# A nanobody against a strand of a bacterial S4 domain protein

An isoleucine sat at the heart of this site, on a strand of a bacterial RNA-binding S4 domain-containing protein. The starting nanobody hydrogen-bonded to its backbone and gathered hydrophobic side chains around it. A structure prediction model supplied every structure and binding outcome here, and nothing was measured.

Target: MSMPKTPHVVIISEEPIRLGQFFKLANLAQDGLDAKRVIQQGDVLVNGVLEIRRGRKLGHGDQVKLQDALYLIQLVTNGEIEKG

Starting nanobody: QVQLVESGGGSVQAGGSLRLSCVASGDISSIDVMGWFRQAPGKEREGVAALTTSSGKTYYADSVKGRFTVSLDNAKNTVYLQMNSLKPEDTALYYCAAGTKLGNGDRPVFIMLYWGQGTQVTVSA

Predicted structure:
């Protein structure tokens, strides 16, 4: 058994969500300027790759890493339109 | 703190059905969303279905639409996942999860805060 770091799972109902918007919504940044500052510092990986743009679009399956925290973006869509 | 307890997993032949249950207890007044996730060996955890507690809106992954149905019994604080037409690729450890809404827009975003221990679903060819 490993000691897995379970990602914080974030559900979105529509793609995309921008990285800066996600940071604001998740309280990882106070506002857009703070989000820009944090992201441009080189501390953020998207899918294991350095990302410095707060406008980076995130969709289903994208992983965002900030320091020790890992976030997994999951798309689920409104069942009313495509109800099973 | 919120506790989530899953049940109903098991083994079934392809084409079969199972119903999962998840009972929530504790400080549940702050929960805006409940749902189901799954993780197959060697794969990332993926969202399966979710339901908002206030409006009862349901959300599904494309891979399960038309086959799975999520529902909530408010009186029992229990969320269900009815799984029909099961396929071998549905084999996974299924987790119940509960979370809160981020922001206040028409396109809700949720962060999942509480997780159950998981219940195994195995679908044989």
């Amino acid at each position: 058994m490993s000691m897995p770091k379970t990602p914080h799972v974030v559900i979105i109902s529509e793609e995309p969500i921008r990285l800066g918007q996600f940071f604001k919504l998740a309280n990882l940044a106070q506002d857009g300027l703070d989000a820009k500052r944090v992201i441009q510092q080189g501390d953020v990986l998207v899918n294991g790759v350095l990302e410095i743009r707060r406008g980076r679009k995130l969709g289903h399956g994208d992983q965002v890493k900030l320091q020790d925290a890992l976030y997994l973006i999951q798309l689920v869509t409104n069942g009313e339109i495509e109800k099973g | 703190q919120v506790q989530l307890v899953e049940s109903g997993g098991g083994s079934v032949q392809a084409g079969g059905s199972l119903r999962l249950s998840c009972v929530a207890s504790g400080d549940i007044s702050s929960i805006d969303v409940m749902g189901w996730f799954r993780q197959a060996p060697g794969k990332e955890r993926e969202g399966v279905a979710a339901l908002t507690t206030s409006s009862g809106k349901t959300y599904y992954a494309d891979s399960v639409k038309g086959r799975f149905t999520v529902s909530l019994d408010n009186a029992k604080n229990t969320v269900y996942l009815q799984m029909n037409s099961l396929k071998p690729e549905d084999t996974a450890l299924y987790y119940c999860a509960a979370g809160t809404k981020l922001g206040n827009g028409d396109r809700p975003v949720f962060i999942m805060l509480y997780w159950g221990q998981g219940t195994q679903v195995t679908v044989s060819a």

Residues are numbered sequentially along each chain, without an antibody numbering scheme. The binder's CDR3 paired with the target strand at Val9 and Ile11, while CDR2 and nearby framework met target residues Val76 to Gly79. Each trial altered the incumbent, the best binder so far.

## The CDR3 strand and the CDR2 flank

The first trial put alanine in place of Ile111, and the design ranked far lower. Isoleucine had packed against target Val10, whereas the variant had no reliable docking. A lone methyl group probably covered too little of this hydrophobic strand.

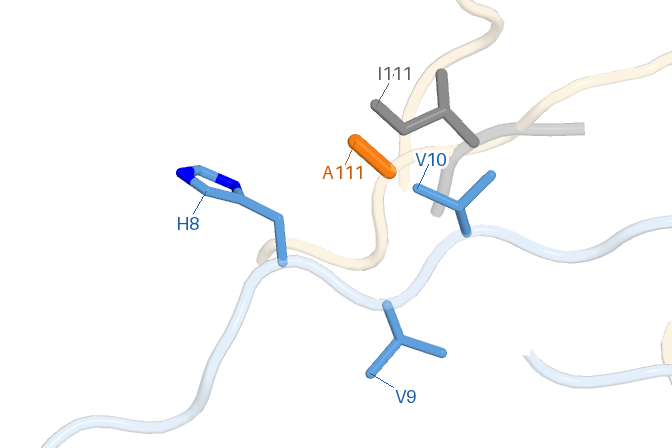
Alanine in place of Ile111 near target His8, Val9 and Val10, with the old side chain gray, the new one orange and the target's residues blue. These views use one predicted model apiece and draw its polar contacts as dashes; the text follows the consensus of the predictions, so the two can differ.

Glutamine in place of Arg107, leucine in place of Phe110 and tryptophan in place of Ile111 were together computed to be highly unfavorable. Arg107 had formed a salt bridge with target Glu14, and Phe110 had lain against target Ile11. Charge, ring and fit all changed at once, and no dependable complex emerged to separate their effects.

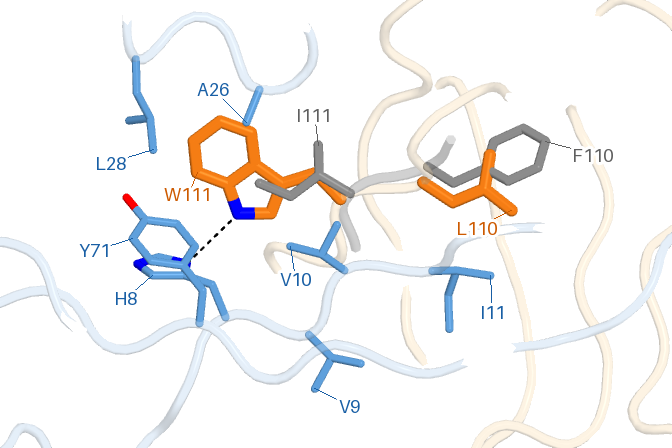
Tryptophan in place of Ile111 and leucine in place of Phe110, with target residues including Val10 and Ile11.

With tryptophan in place of Tyr59, the nanobody was much less likely to bind, by the model. This CDR2 tyrosine had nestled among target Ser13, Val76, Thr77 and Asn78. The variant could not be placed with confidence, perhaps because the double ring was too bulky there.

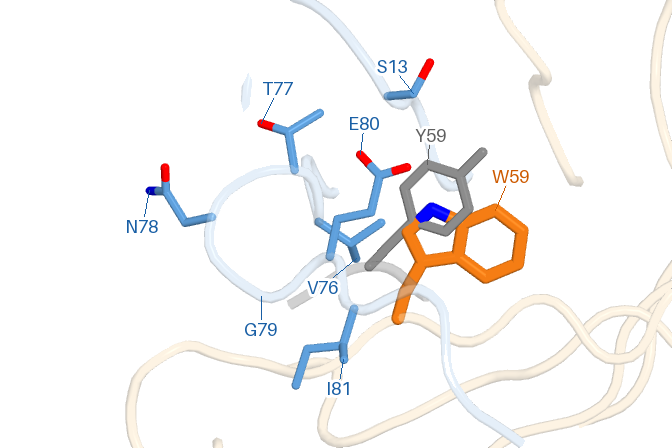
Tryptophan in place of Tyr59, near target Ser13, Val76, Thr77 and Asn78.

The next trial combined serine in place of Asp32, serine in place of Arg107 and isoleucine in place of Val109, and it ranked lower. Position 32 had no lasting contact either way. Ser107 traded the salt bridge with target Glu14 for a hydrogen bond, while Ile109 kept target Ile12 and Leu25 and also reached Ile17. The decline could not be assigned to any single substitution.

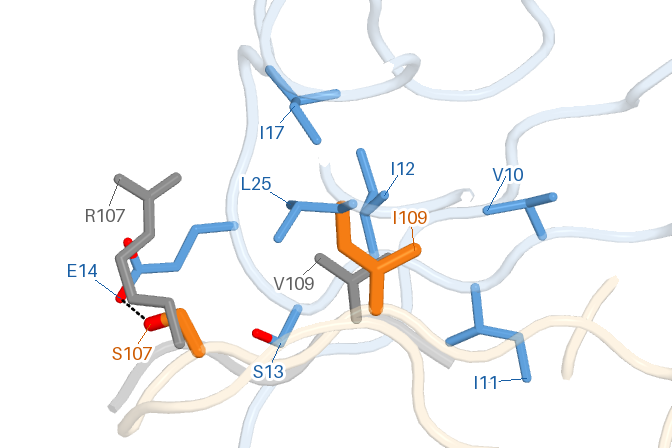
Isoleucine in place of Val109 and serine in place of Arg107, with target Ile12, Glu14, Ile17 and Leu25.

Isoleucine in place of Thr58, threonine in place of Val109 and tyrosine in place of Phe110 ranked far below the incumbent. Thr58 had bonded through its backbone to target Gly79. The other substitutions added hydroxyls beside target Ile11, Ile12 and Leu25, where burying polar groups could be costly, but the docking was too uncertain to confirm this.

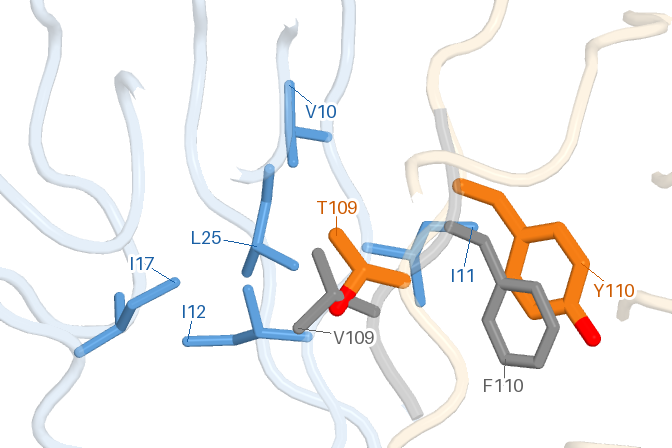
Threonine in place of Val109 and tyrosine in place of Phe110, near target Ile11, Ile12 and Leu25.

Phenylalanine in place of Tyr59 left the ranking essentially unchanged, and tyrosine stayed. The ring met the same target residues as before, which suggested that it mattered more than the hydroxyl.

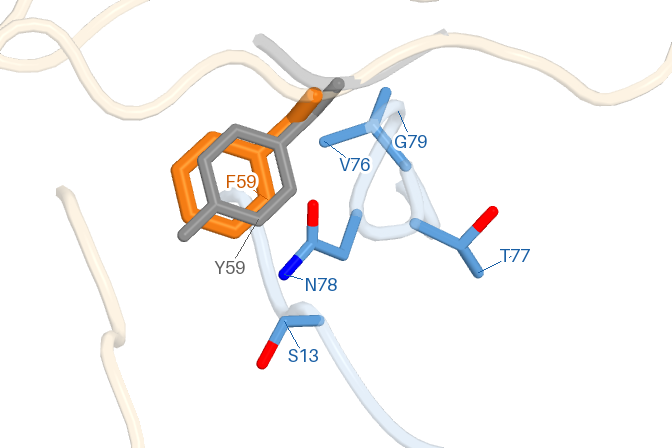
Phenylalanine in place of Tyr59, beside target Ser13, Val76, Thr77 and Asn78.

Isoleucine in place of Phe110 was computed to be strongly unfavorable. Phenylalanine had both packed on target Ile11 and bonded to it backbone to backbone, and the variant found no convincing position. Hydrophobicity alone apparently did not suffice, and a broad, flat ring may have covered Ile11 better.

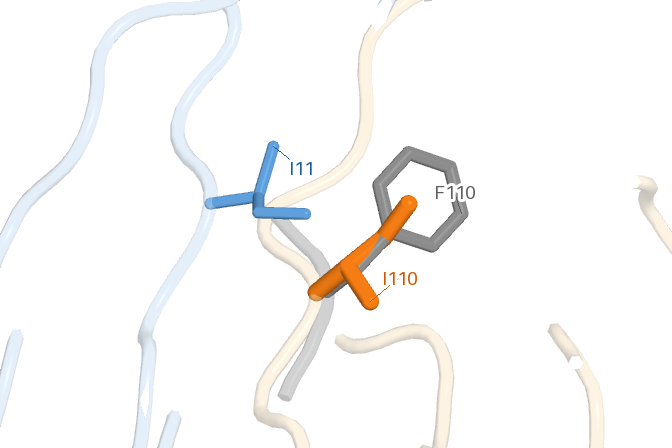
Isoleucine in place of Phe110, next to target Ile11.

Glycine in place of Asp106, tryptophan in place of Phe110 and leucine in place of Ile111 together ranked higher, and this design became the incumbent. Position 106 made no stable contact before or after. Trp110 preserved the backbone bond and packing at target Ile11, while Leu111 only grazed target His8, Val9 and Val10. The larger ring may have helped, but the contacts did not explain the gain, which belonged to the whole set.

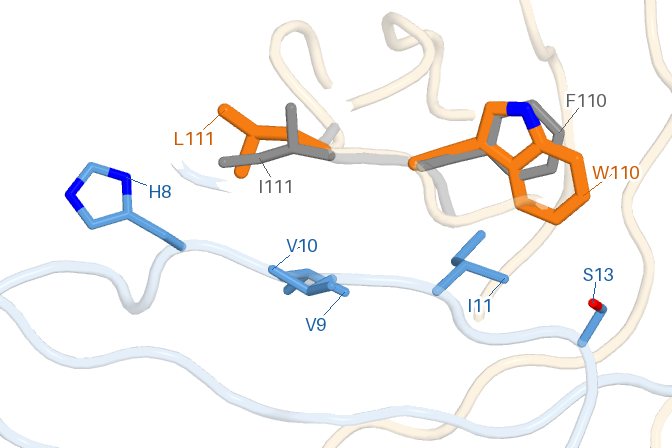
Tryptophan in place of Phe110 and leucine in place of Ile111, along target His8 to Ile11 and Ser13.

## Backbone contacts at target Gly79 and Ser13

Glycine in place of Thr58 was computed to be about neutral and was not kept. The bond to target Gly79 survived, as it needed only backbone atoms. Elsewhere, binder Pro108 picked up a main-chain bond with target Ser13, to no evident benefit.

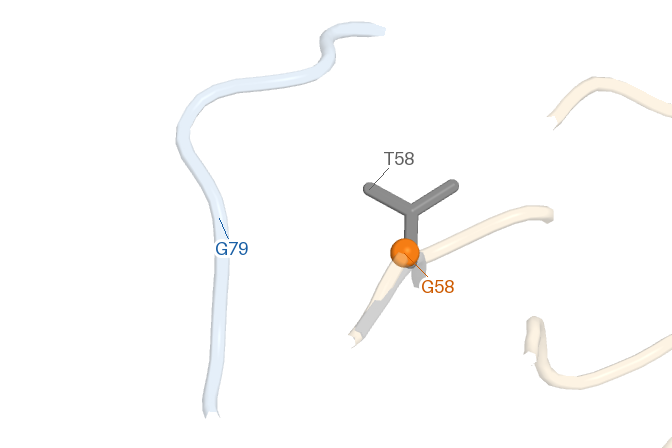
Glycine in place of Thr58, beside target Gly79.

Glycine in place of Pro108 made the nanobody more likely to bind, by the model, and was carried into the incumbent. Proline's backbone had already bonded to target Ser13. Glycine retained that link and added one between the two main chains. Its flexibility and free amide hydrogen, both lacking in proline, plausibly let the loop settle against the target.

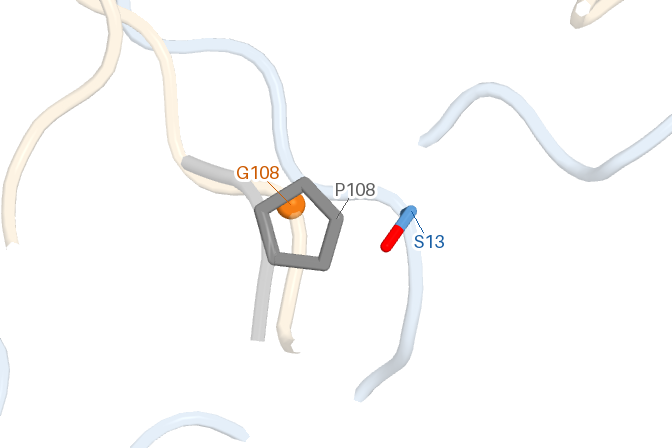
Glycine in place of Pro108, beside target Ser13.

A design with valine in place of Gly108, lysine in place of Leu111 and phenylalanine in place of Met112 ranked much lower. Met112 had paired with target Val9 and packed on Val9 and Ile11. No trustworthy complex formed, so crowding near target Ser13, a charge beside Val10 and a rigid ring replacing methionine all remained possible causes.

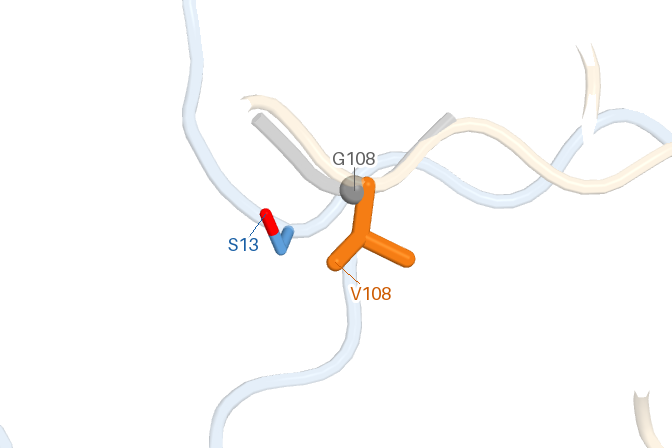
Valine in place of Gly108, beside target Ser13.

## CDR3 between the target's helix and strand

Valine in place of Gly103 proved heavily unfavorable in the computation. Glycine had only brushed target Leu25, and valine packed against it. However, binder Val109 lost its own contact with Leu25, and binder Glu44 lost its hydrogen bond to target Gln63. The added bulk seemed to displace a neighbor and shift the nanobody.

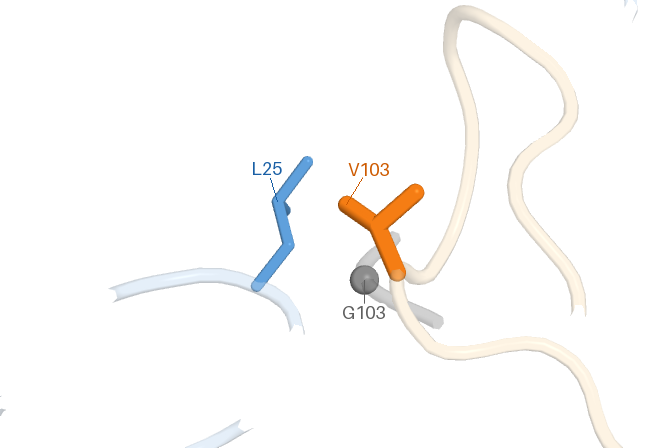
Valine in place of Gly103, against target Leu25.

Isoleucine in place of Thr100, phenylalanine in place of Trp110 and isoleucine in place of Leu111 lowered the ranking. Position 100 still had no regular contact, and Ile111 packed on target His8 and Val10. Phe110 held target Ile11 but lost the contact with Ser13 that tryptophan made in this incumbent. That hinted at the value of the larger ring without isolating it.

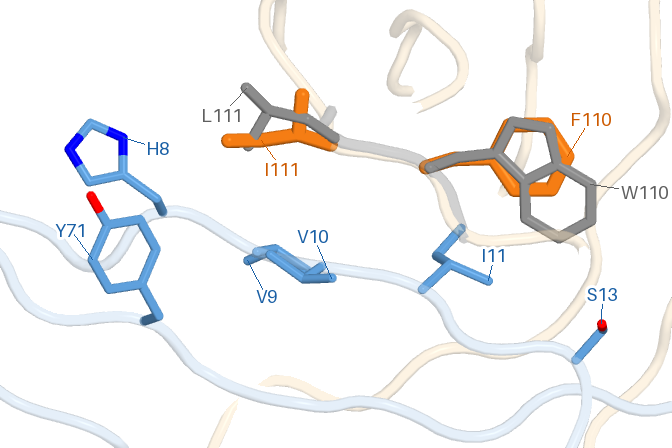
Phenylalanine in place of Trp110 and isoleucine in place of Leu111, near target His8, Val10, Ile11 and Ser13.

Tryptophan in place of Val33, tryptophan in place of Leu102 and threonine in place of Leu111 left the design far less likely to bind, by the model. Val33 had lightly touched target Ile11, and Leu102 had rested on target Leu25 and Ala26. The big rings may not have fitted, or threonine may have been too small and polar, but the prediction gave no firm pose to inspect.

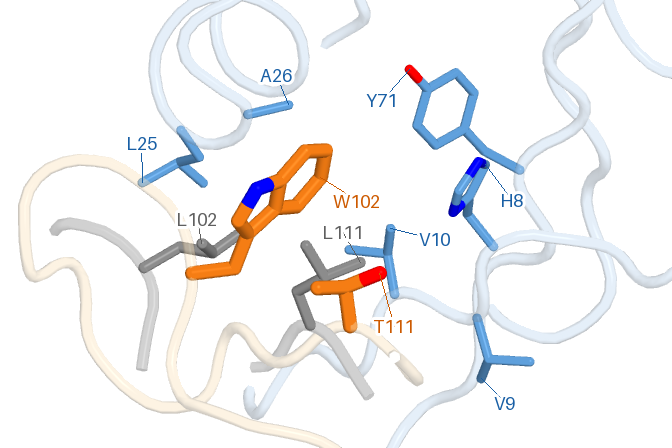
Tryptophan in place of Leu102 and threonine in place of Leu111, near target Val10, Leu25 and Ala26.

Glutamate in place of Leu102, aspartate in place of Gly108 and isoleucine in place of Val109 also ranked far lower. Glu102 only skimmed target Leu25 and Ala26, and Asp108 lost the backbone bonds to target Ser13. Binder Trp110 slipped off Ser13, and Glu44 let go of target Gln63. Ile109 did reach target Val10 and Phe22, and binder Gly103 bonded to the Leu25 backbone, but the new carboxylates probably cost more than these contacts returned.

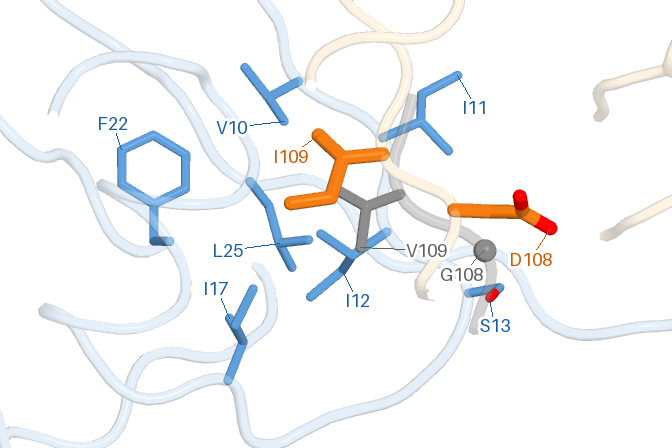
Isoleucine in place of Val109 and aspartate in place of Gly108, with target Val10, Ile12, Ser13, Phe22 and Leu25.

## The Tyr59 niche and the loop around target Glu14

Alanine in place of Tyr59 was computed to be unfavorable. It kept target Val76 and Thr77 and touched Ile81, but lost Ser13 and Asn78. Binder Thr58 and Tyr60 also lost contacts with target Gly79, and binder Lys65 lost its hydrogen bond to target Thr77. The ring appeared to hold this whole flank in position.

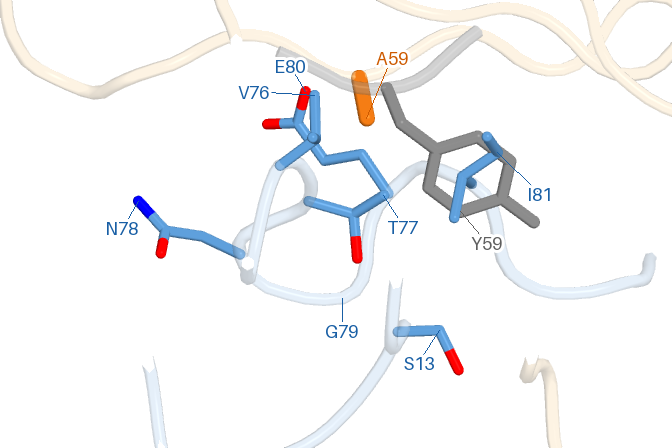
Alanine in place of Tyr59, with target Ser13 and Val76 to Ile81.

Aspartate in place of Tyr59, lysine in place of Arg107 and alanine in place of Val109 sent the design far down the ranking. No credible docking remained. Losing the ring beside target Val76 and shrinking the side chain on target Ile12 and Leu25 were both plausible causes, and lysine's part was unknown.

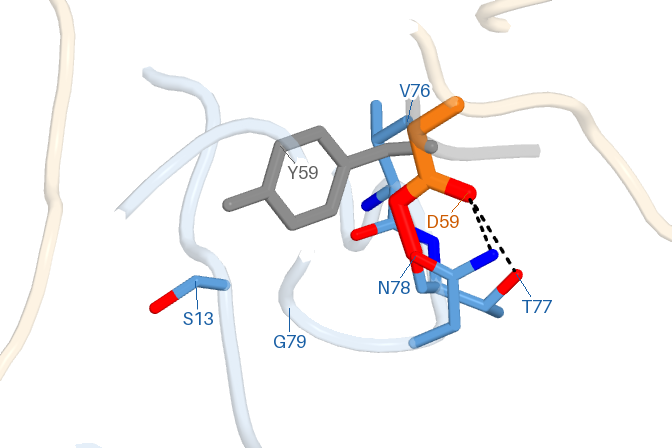
Aspartate in place of Tyr59, near target Ser13 and Val76 to Gly79.

Serine in place of Arg107 ranked about level with the incumbent, which stayed. By now arginine had no salt bridge, instead bonding to the backbone of target Glu14 and Pro16 and packing on Ile17. Serine exchanged all this for contact with target Leu25, so arginine seemed dispensable in this version of the loop.

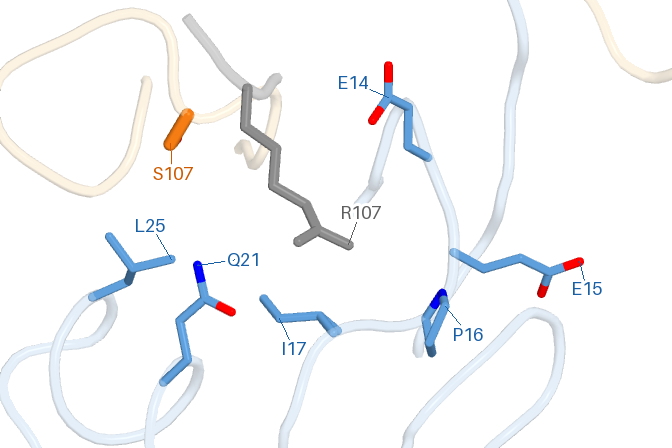
Serine in place of Arg107, with target Glu14, Pro16, Ile17 and Leu25.

## What this target wants

The best design carried glycine in place of Asp106, glycine in place of Pro108, tryptophan in place of Phe110 and leucine in place of Ile111. It ranked far above the start, with a confidently predicted interface.

Final nanobody: QVQLVESGGGSVQAGGSLRLSCVASGDISSIDVMGWFRQAPGKEREGVAALTTSSGKTYYADSVKGRFTVSLDNAKNTVYLQMNSLKPEDTALYYCAAGTKLGNGGRGVWLMLYWGQGTQVTVSA

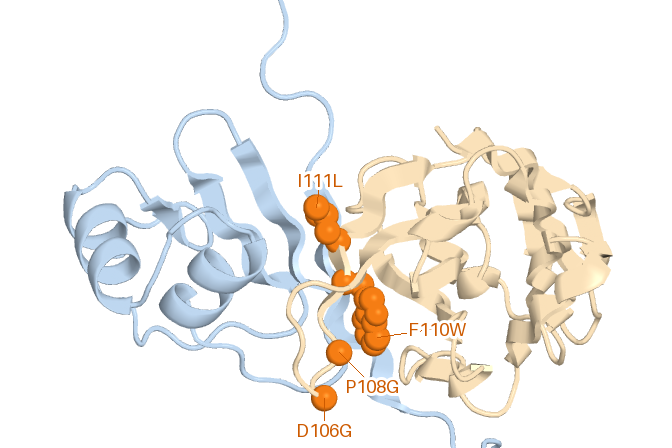
The whole final complex, with the target pale blue, the binder pale orange and side chains that differ from the start as orange spheres.

The predictions favor a CDR3 whose backbone pairs with target Val9, Ile11 and Ser13, with hydrophobic side chains covering that strand. On the binder, this means glycine at 108, an aromatic ring at 110 (tryptophan in the best design) and leucine or isoleucine at 111. Met112, Phe37 and Trp115 cover target Val9, while Leu102 and Val109 meet the helix at target Leu25, although none of these was varied alone. On the CDR2 flank, the model prefers tyrosine or phenylalanine at 59 and tolerates glycine at 58. Position 107 accepts serine in the final loop.

The predictions argue against alanine at 111, isoleucine at 110, valine at 103, and tryptophan or alanine at 59. Polar or charged replacements along the hydrophobic contacts also fared poorly, though only ever in combination with other substitutions.